A nanobody against a CwlJ-like spore germination cell wall hydrolase

The target was a spore germination cell wall hydrolase CwlJ-like protein from Betaproteobacteria, possibly a single domain of it. Every structure here was modelled, and every statement about binding is a prediction drawn from those models, not a measurement.

Target sequence: MPPTKQADVLARTIWGEAGGEAEPEAAMRAVACVVLNRVKRQTYWGKTIAEVCRKPYQFSCWNSGSTRLPAMRAADARTPNFTLACQIAQLAVQDQLPDSTQAATHFYAPKLVAPPRWAQGRASCARIGGHLFFNNIP

Starting nanobody, numbered sequentially along the chain: QVQLVESGGGLVQPGGSLRLSCAASGFTFSESGMNWYRQVPGQGLEWVTSILGLGLASYADSVKGRFTVSRDNPKSTVSLQMNSLKPEDTGVYYCMARNYLLGPTRHWGQGTQVTVSS

The two are predicted to dock like this:
């Protein structure tokens, strides 16, 4: 995937995961940090931003049944918070996004889903927006 | 073969000025954020300033108003103008580049010494 399209994938990913929150900037920045933290690990999650974002079942906004997917694909400069998502993605790819998540690689929204098995018995390292973040998952 | 080469360091009196330069090659310079860090004696590596590919800059609080970062994309160079220098600015200054579109690796220059002393 070309570099310019990878930044677009990141923008759509963080917008799809967090762009609808009451405080979307902090939440979208935190999701971008998780993507970059996974890229830094160079593991089965993927080795590029696009691979990490599109890894099946890792970011639910990309799932074929996602109610966010049509809006994500249609989002442009007039879509609420999408310009902000693009700005955050540009900071992230250029290594200008401070890590607000303490190197987290996992998160979930406790008001929307029960704790996933990987989270049970583990302390979150951050709570940002409606998400709990974890940096201690093998 | 990413290469970063800093220059322009030297000895200067307090209140003086220096202009550092970093020549870059081996990557898509205009699409990469560029950074200056410094190693201050007795302290760890400290972030000084960053500049996005299109020129938007950010600064550590300790240097705001005194330091100005700029870039010349056609020449693949980033510069750091340092004014009103203080003894606490003494250290080795490194430029650093990372572009996550190309991978997670930080690329460092070898550094240039700045000494602020009366």

The nanobody began against a helix end and the loop that follows it. Its Gly33 (CDR1) and Gly53 (CDR2) made backbone hydrogen bonds to target Gln94, while its Asn35 and Ser50 hydrogen-bonded to target Gln96. CDR3 reached from target Asp95 toward the helix carrying Leu36 and Lys40. Each variant was compared with the incumbent, the best design up to that point.

The first variant was Tyr100His in CDR3. The tyrosine had packed against target Leu36, Lys40, Val93 and Asp95, with a backbone-to-backbone hydrogen bond to Val93. The mutation was predicted to impair binding severely, and no reliable pose emerged. A smaller, more polar ring probably covered this largely nonpolar patch poorly.

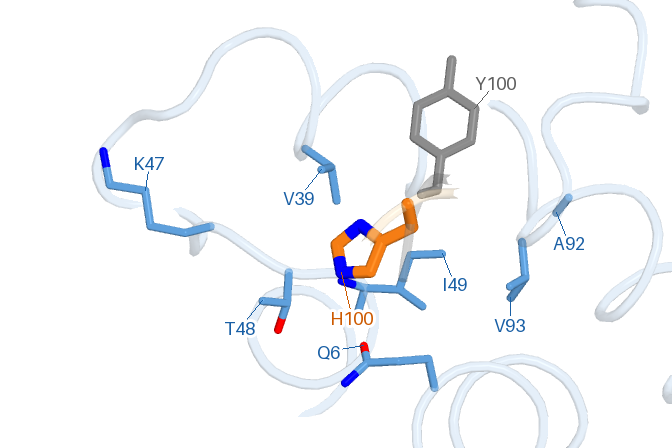
Tyr100His (old side chain gray, new orange) among target residues in blue, including Val39, Ile49 and Val93. Here and below, any dashes link polar atoms that lie close in one sampled model; some don't hold up in repeat predictions, and the text doesn't count them.

Ser50Arg/Arg98Tyr replaced the serine bonded to target Gln96 and a CDR3 arginine that formed a salt bridge with target Asp95, close to the like-charged Lys40. This variant was expected to be a far weaker binder and could not be placed with confidence. Crowding at position 50 or the lost charge pair could have been responsible.

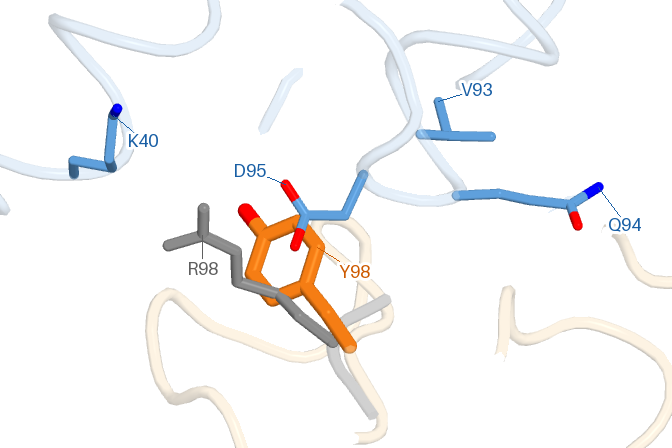
Arg98Tyr laid onto the earlier pose, beside target Lys40 and Asp95.

Thr28Asp/Tyr100Leu changed a CDR1 threonine with no steady contact, along with the tyrosine resting on target Leu36 and Val93. A large loss of binding was predicted, with no dependable pose. The missing ring was the likelier cause, though the added charge was not tested alone.

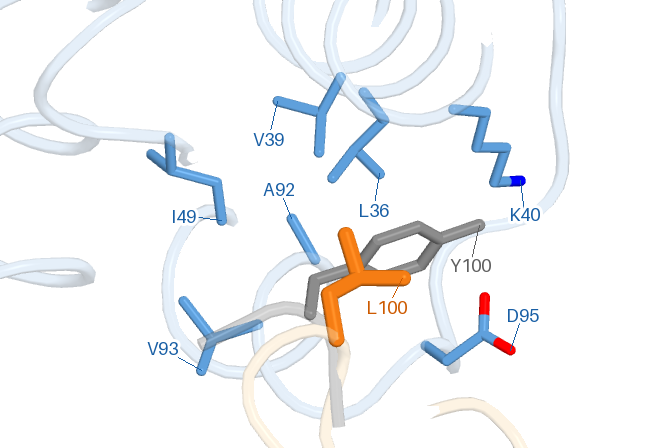
Tyr100Leu with target Leu36, Lys40, Val93 and Asp95.

In CDR2, Leu52Met/Leu54Gly altered one leucine that lay against target Leu91, Gln94 and Gln96, and another with no lasting contact. The pair was predicted to improve binding greatly and became the incumbent. Met52 kept those neighbours and also reached target Gln90, while Gly54 stayed clear of the target. The longer, flexible methionine may have fitted the helix surface better, or glycine may have eased the loop's shape.

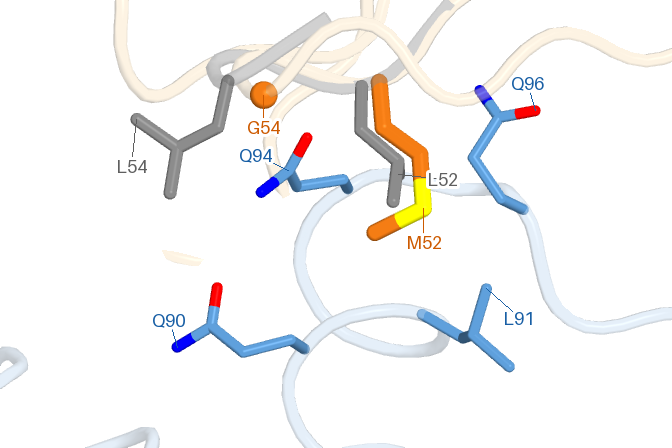
Leu52Met/Leu54Gly near target Gln90, Leu91, Gln94 and Gln96.

Leu102His changed a CDR3 residue that had no consistent contact with the target. Predicted binding was essentially unchanged, so the incumbent stayed. The histidine likewise found no partner.

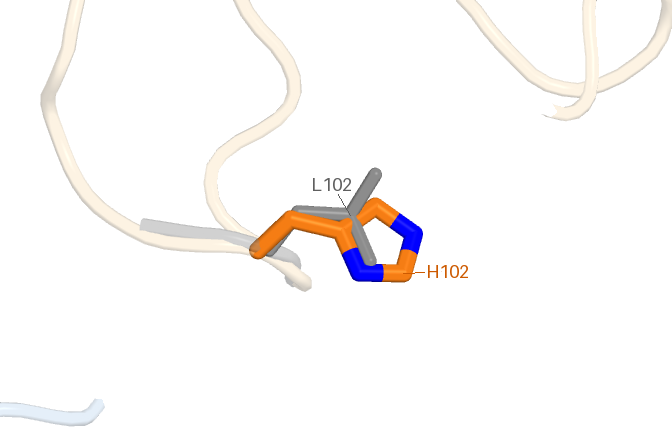
Leu102His, with no target residue close enough to draw.

Ser58Thr/Asn99Ser involved a CDR2 serine that grazed target Gln96 and a CDR3 asparagine that grazed target Val93. The expectation was a much weaker binder, and its position on the target was uncertain. Such faint contacts did not explain the loss.

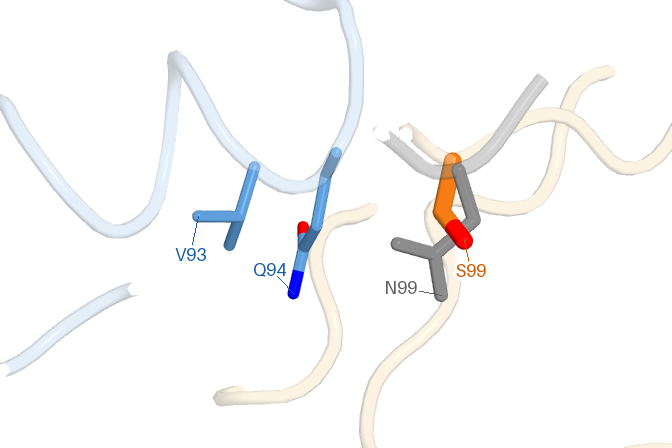
Asn99Ser beside target Val93 and Gln94.

Arg98Gly/Asn99Ser paired the same serine mutation with removal of the arginine that lay by target Asp95 and Lys40. This variant was expected to be a stronger binder and was carried forward. Gly98 only brushed target Gln94 and Asp95, and Ser99 brushed Val93 and Asp95. Elsewhere, the binder's Arg106 took over the salt bridge to Asp95, and its Tyr100 gained packing on target Val39 and Ile49. The smaller residues may have let CDR3 settle closer while relieving repulsion from Lys40, but neither could be credited alone.

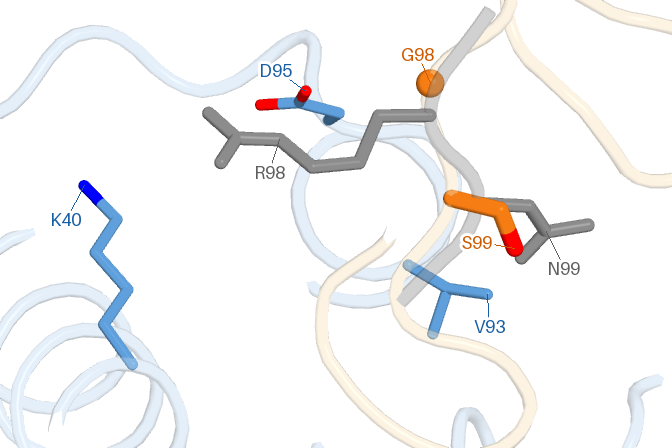
Arg98Gly/Asn99Ser with target Lys40, Val93 and Asp95.

Arg106Leu then changed the CDR3 residue now paired with target Asp95. It was predicted to impair binding heavily and gave no trustworthy pose. Leucine cannot balance a carboxylate, which suggested that Asp95 needed a positive partner.

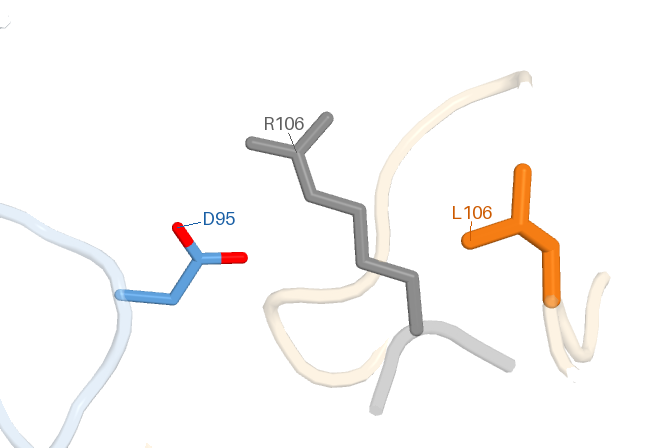
Arg106Leu laid onto the earlier pose, next to target Asp95.

Ser99Asn/Tyr100Leu restored the asparagine where serine had skimmed target Val93 and Asp95, and replaced the tyrosine whose contacts now included target Val39 and Ile49. A far weaker binder was expected, and the model settled on no convincing placement. Lost aromatic packing was a plausible reason, although the asparagine may have contributed.

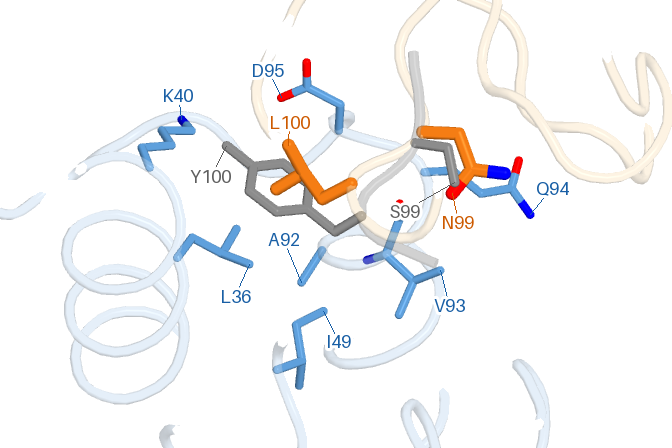
Ser99Asn/Tyr100Leu near target Leu36, Ile49, Val93 and Asp95.

Asn35Gly/Leu102Ile changed the asparagine hydrogen-bonded to target Gln96 and a leucine that by now just reached target Thr48. Together they were predicted to impair binding sharply, leaving the pose unresolved. Glycine has no side chain to bond with Gln96, making it the more likely culprit.

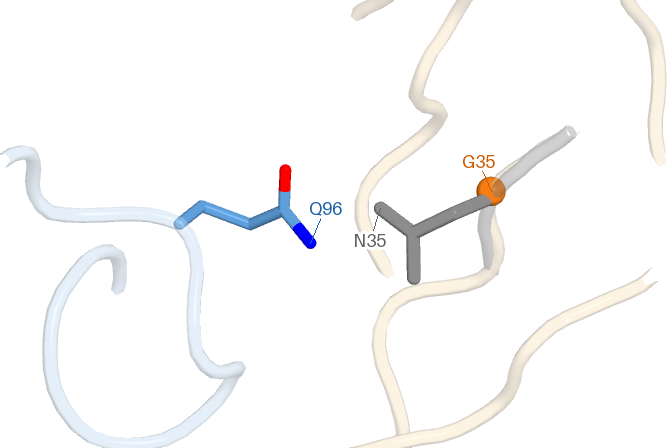
Asn35Gly laid onto the earlier pose, facing target Gln96.

Gly103Lys added a long, charged side chain where CDR3 passed lightly over target Val39, Lys47 and Thr48. It was predicted to impair binding. The lysine made only glancing contact with target Gln42 and Lys47, and may have suffered from the like charge of Lys47 or from the loss of glycine's flexibility.

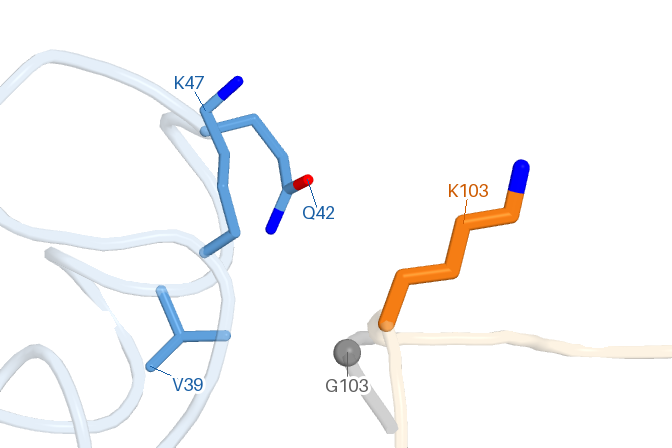
Gly103Lys with target Val39, Gln42 and Lys47.

Met52Leu/Gly53Ala reverted the methionine, then packed against target Gln90, Leu91 and Gln94, and added a methyl group to the glycine bonded to Gln94. The result was expected to be a much weaker binder. Ala53 kept the backbone hydrogen bond, while Leu52 touched target Leu91, Gln94 and Gln96 but not Gln90. This again fitted a benefit from methionine's reach, though alanine might also have strained the turn.

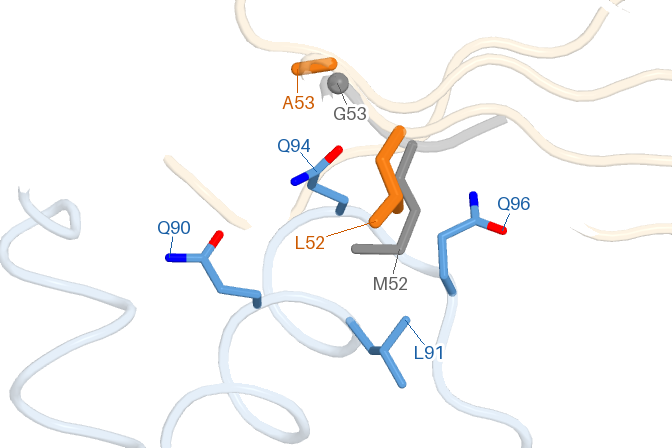
Met52Leu/Gly53Ala beside target Gln90, Leu91, Gln94 and Gln96.

Ser50Thr/Leu101Gln altered the serine bonded to target Gln96 and a CDR3 leucine now resting on target Thr4. A steep fall in binding was predicted, and no credible pose was found. Threonine keeps a hydroxyl, but its branch may have disturbed the bond, or glutamine may have been too polar to stand in for leucine.

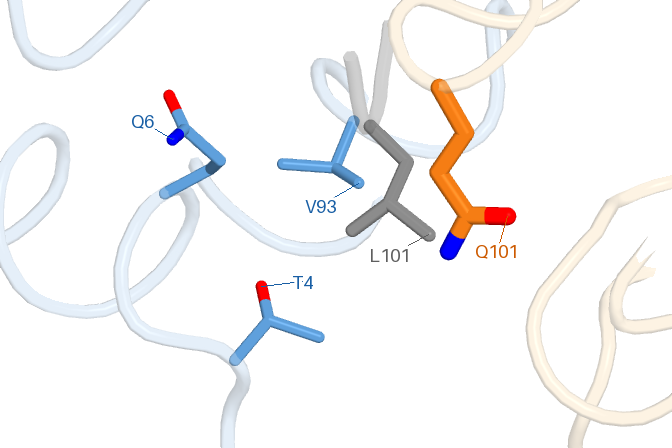
Leu101Gln laid onto the earlier pose, near target Thr4, Gln6 and Val93.

Tyr100Asp/Gly103Arg put charges in place of the tyrosine on the target's nonpolar patch and the glycine near target Lys47. This was predicted to impair binding drastically, and the docking was uncertain. Burying a carboxylate near target Asp95 would be costly, and arginine could have met the same difficulties as lysine at position 103.

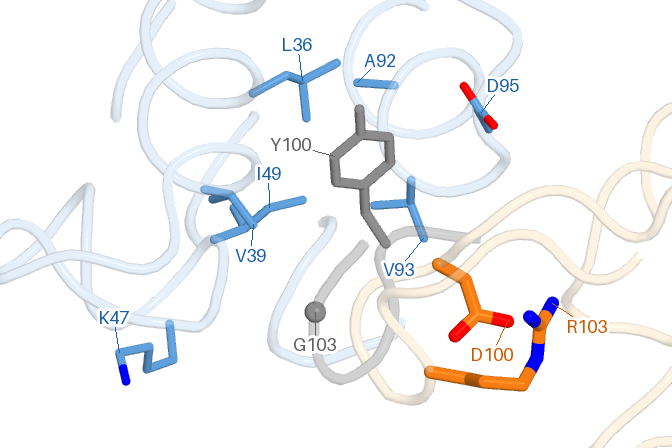
Tyr100Asp/Gly103Arg laid onto the earlier pose, with target Val39, Lys47, Val93 and Asp95.

Tyr100Leu was next made alone, at the residue spanning target Leu36, Val39, Lys40, Ile49, Val93 and Asp95. It was expected to be a far weaker binder. Leucine kept the backbone bond to Val93 and much of the packing but fell short of Val39 and Ile49, and the binder's Pro104 also lost Val39. Hydrophobicity alone seemed insufficient without the ring's size and reach.

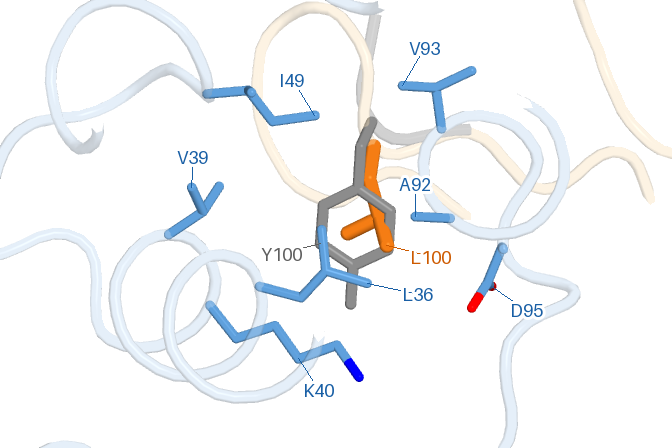
Tyr100Leu among target Leu36, Val39, Ile49 and Val93.

Leu102His was tried again, now that the leucine lightly touched target Thr48. This time it was predicted to improve binding, and it became the incumbent. His102 had no steady contact, so the contacts offered no explanation. The differing outcome suggested that its effect depended on the surrounding loop.

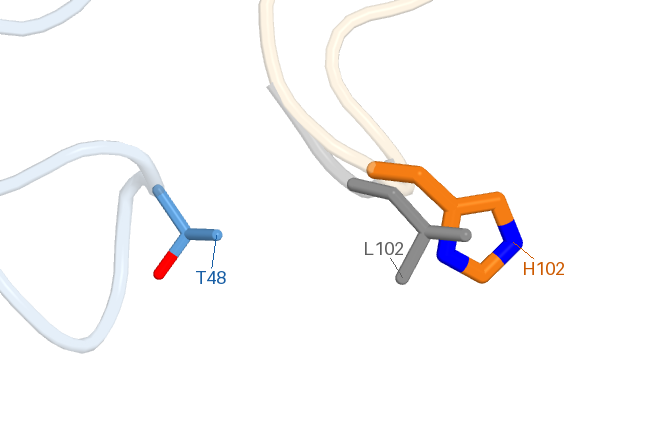
Leu102His near target Thr48.

Gly33Thr/Ser50Gly changed the glycine whose backbone bonded to that of target Gln94, and the serine bonded to target Gln96. A much weaker binder was expected, with no pose that could be trusted. Threonine may have obstructed the close backbone approach, while glycine removed the hydroxyl that served Gln96.

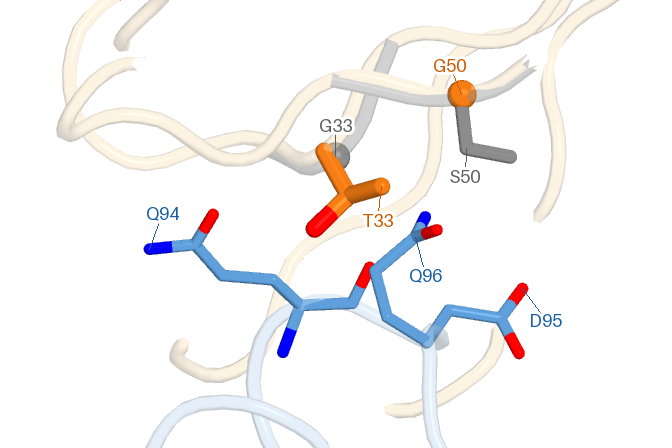
Gly33Thr/Ser50Gly laid onto the earlier pose, by target Gln94, Asp95 and Gln96.

The best design overall carried Leu52Met/Leu54Gly/Arg98Gly/Asn99Ser/Leu102His. It was expected to be a far stronger binder than the start, and its interface was modelled with confidence.

Final nanobody: QVQLVESGGGLVQPGGSLRLSCAASGFTFSESGMNWYRQVPGQGLEWVTSIMGGGLASYADSVKGRFTVSRDNPKSTVSLQMNSLKPEDTGVYYCMAGSYLHGPTRHWGQGTQVTVSS

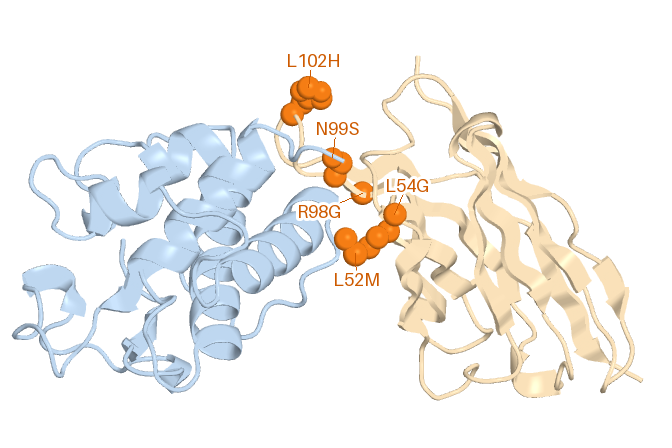
The final complex, with the target pale blue, the binder pale orange and the side chains that differ from the start as orange spheres.

The predictions favored a large aromatic residue, tyrosine, at binder position 100 to cover target Leu36, Val39, Ile49 and Val93, and an arginine, finally Arg106, to pair with target Asp95. They also favored glycines at binder positions 33 and 53 against target Gln94, polar Asn35 and Ser50 against target Gln96, and Met52 along target Gln90 and Leu91, though these were only changed alongside other mutations. Binder Leu101 and Pro104 supplied packing at the edge, and small residues at 98 and 99 were favored as a pair. The changes to avoid, by these predictions, were a smaller or charged residue at 100, a long positive side chain at 103 near target Lys47, and the loss of partners for target Asp95 or Gln96.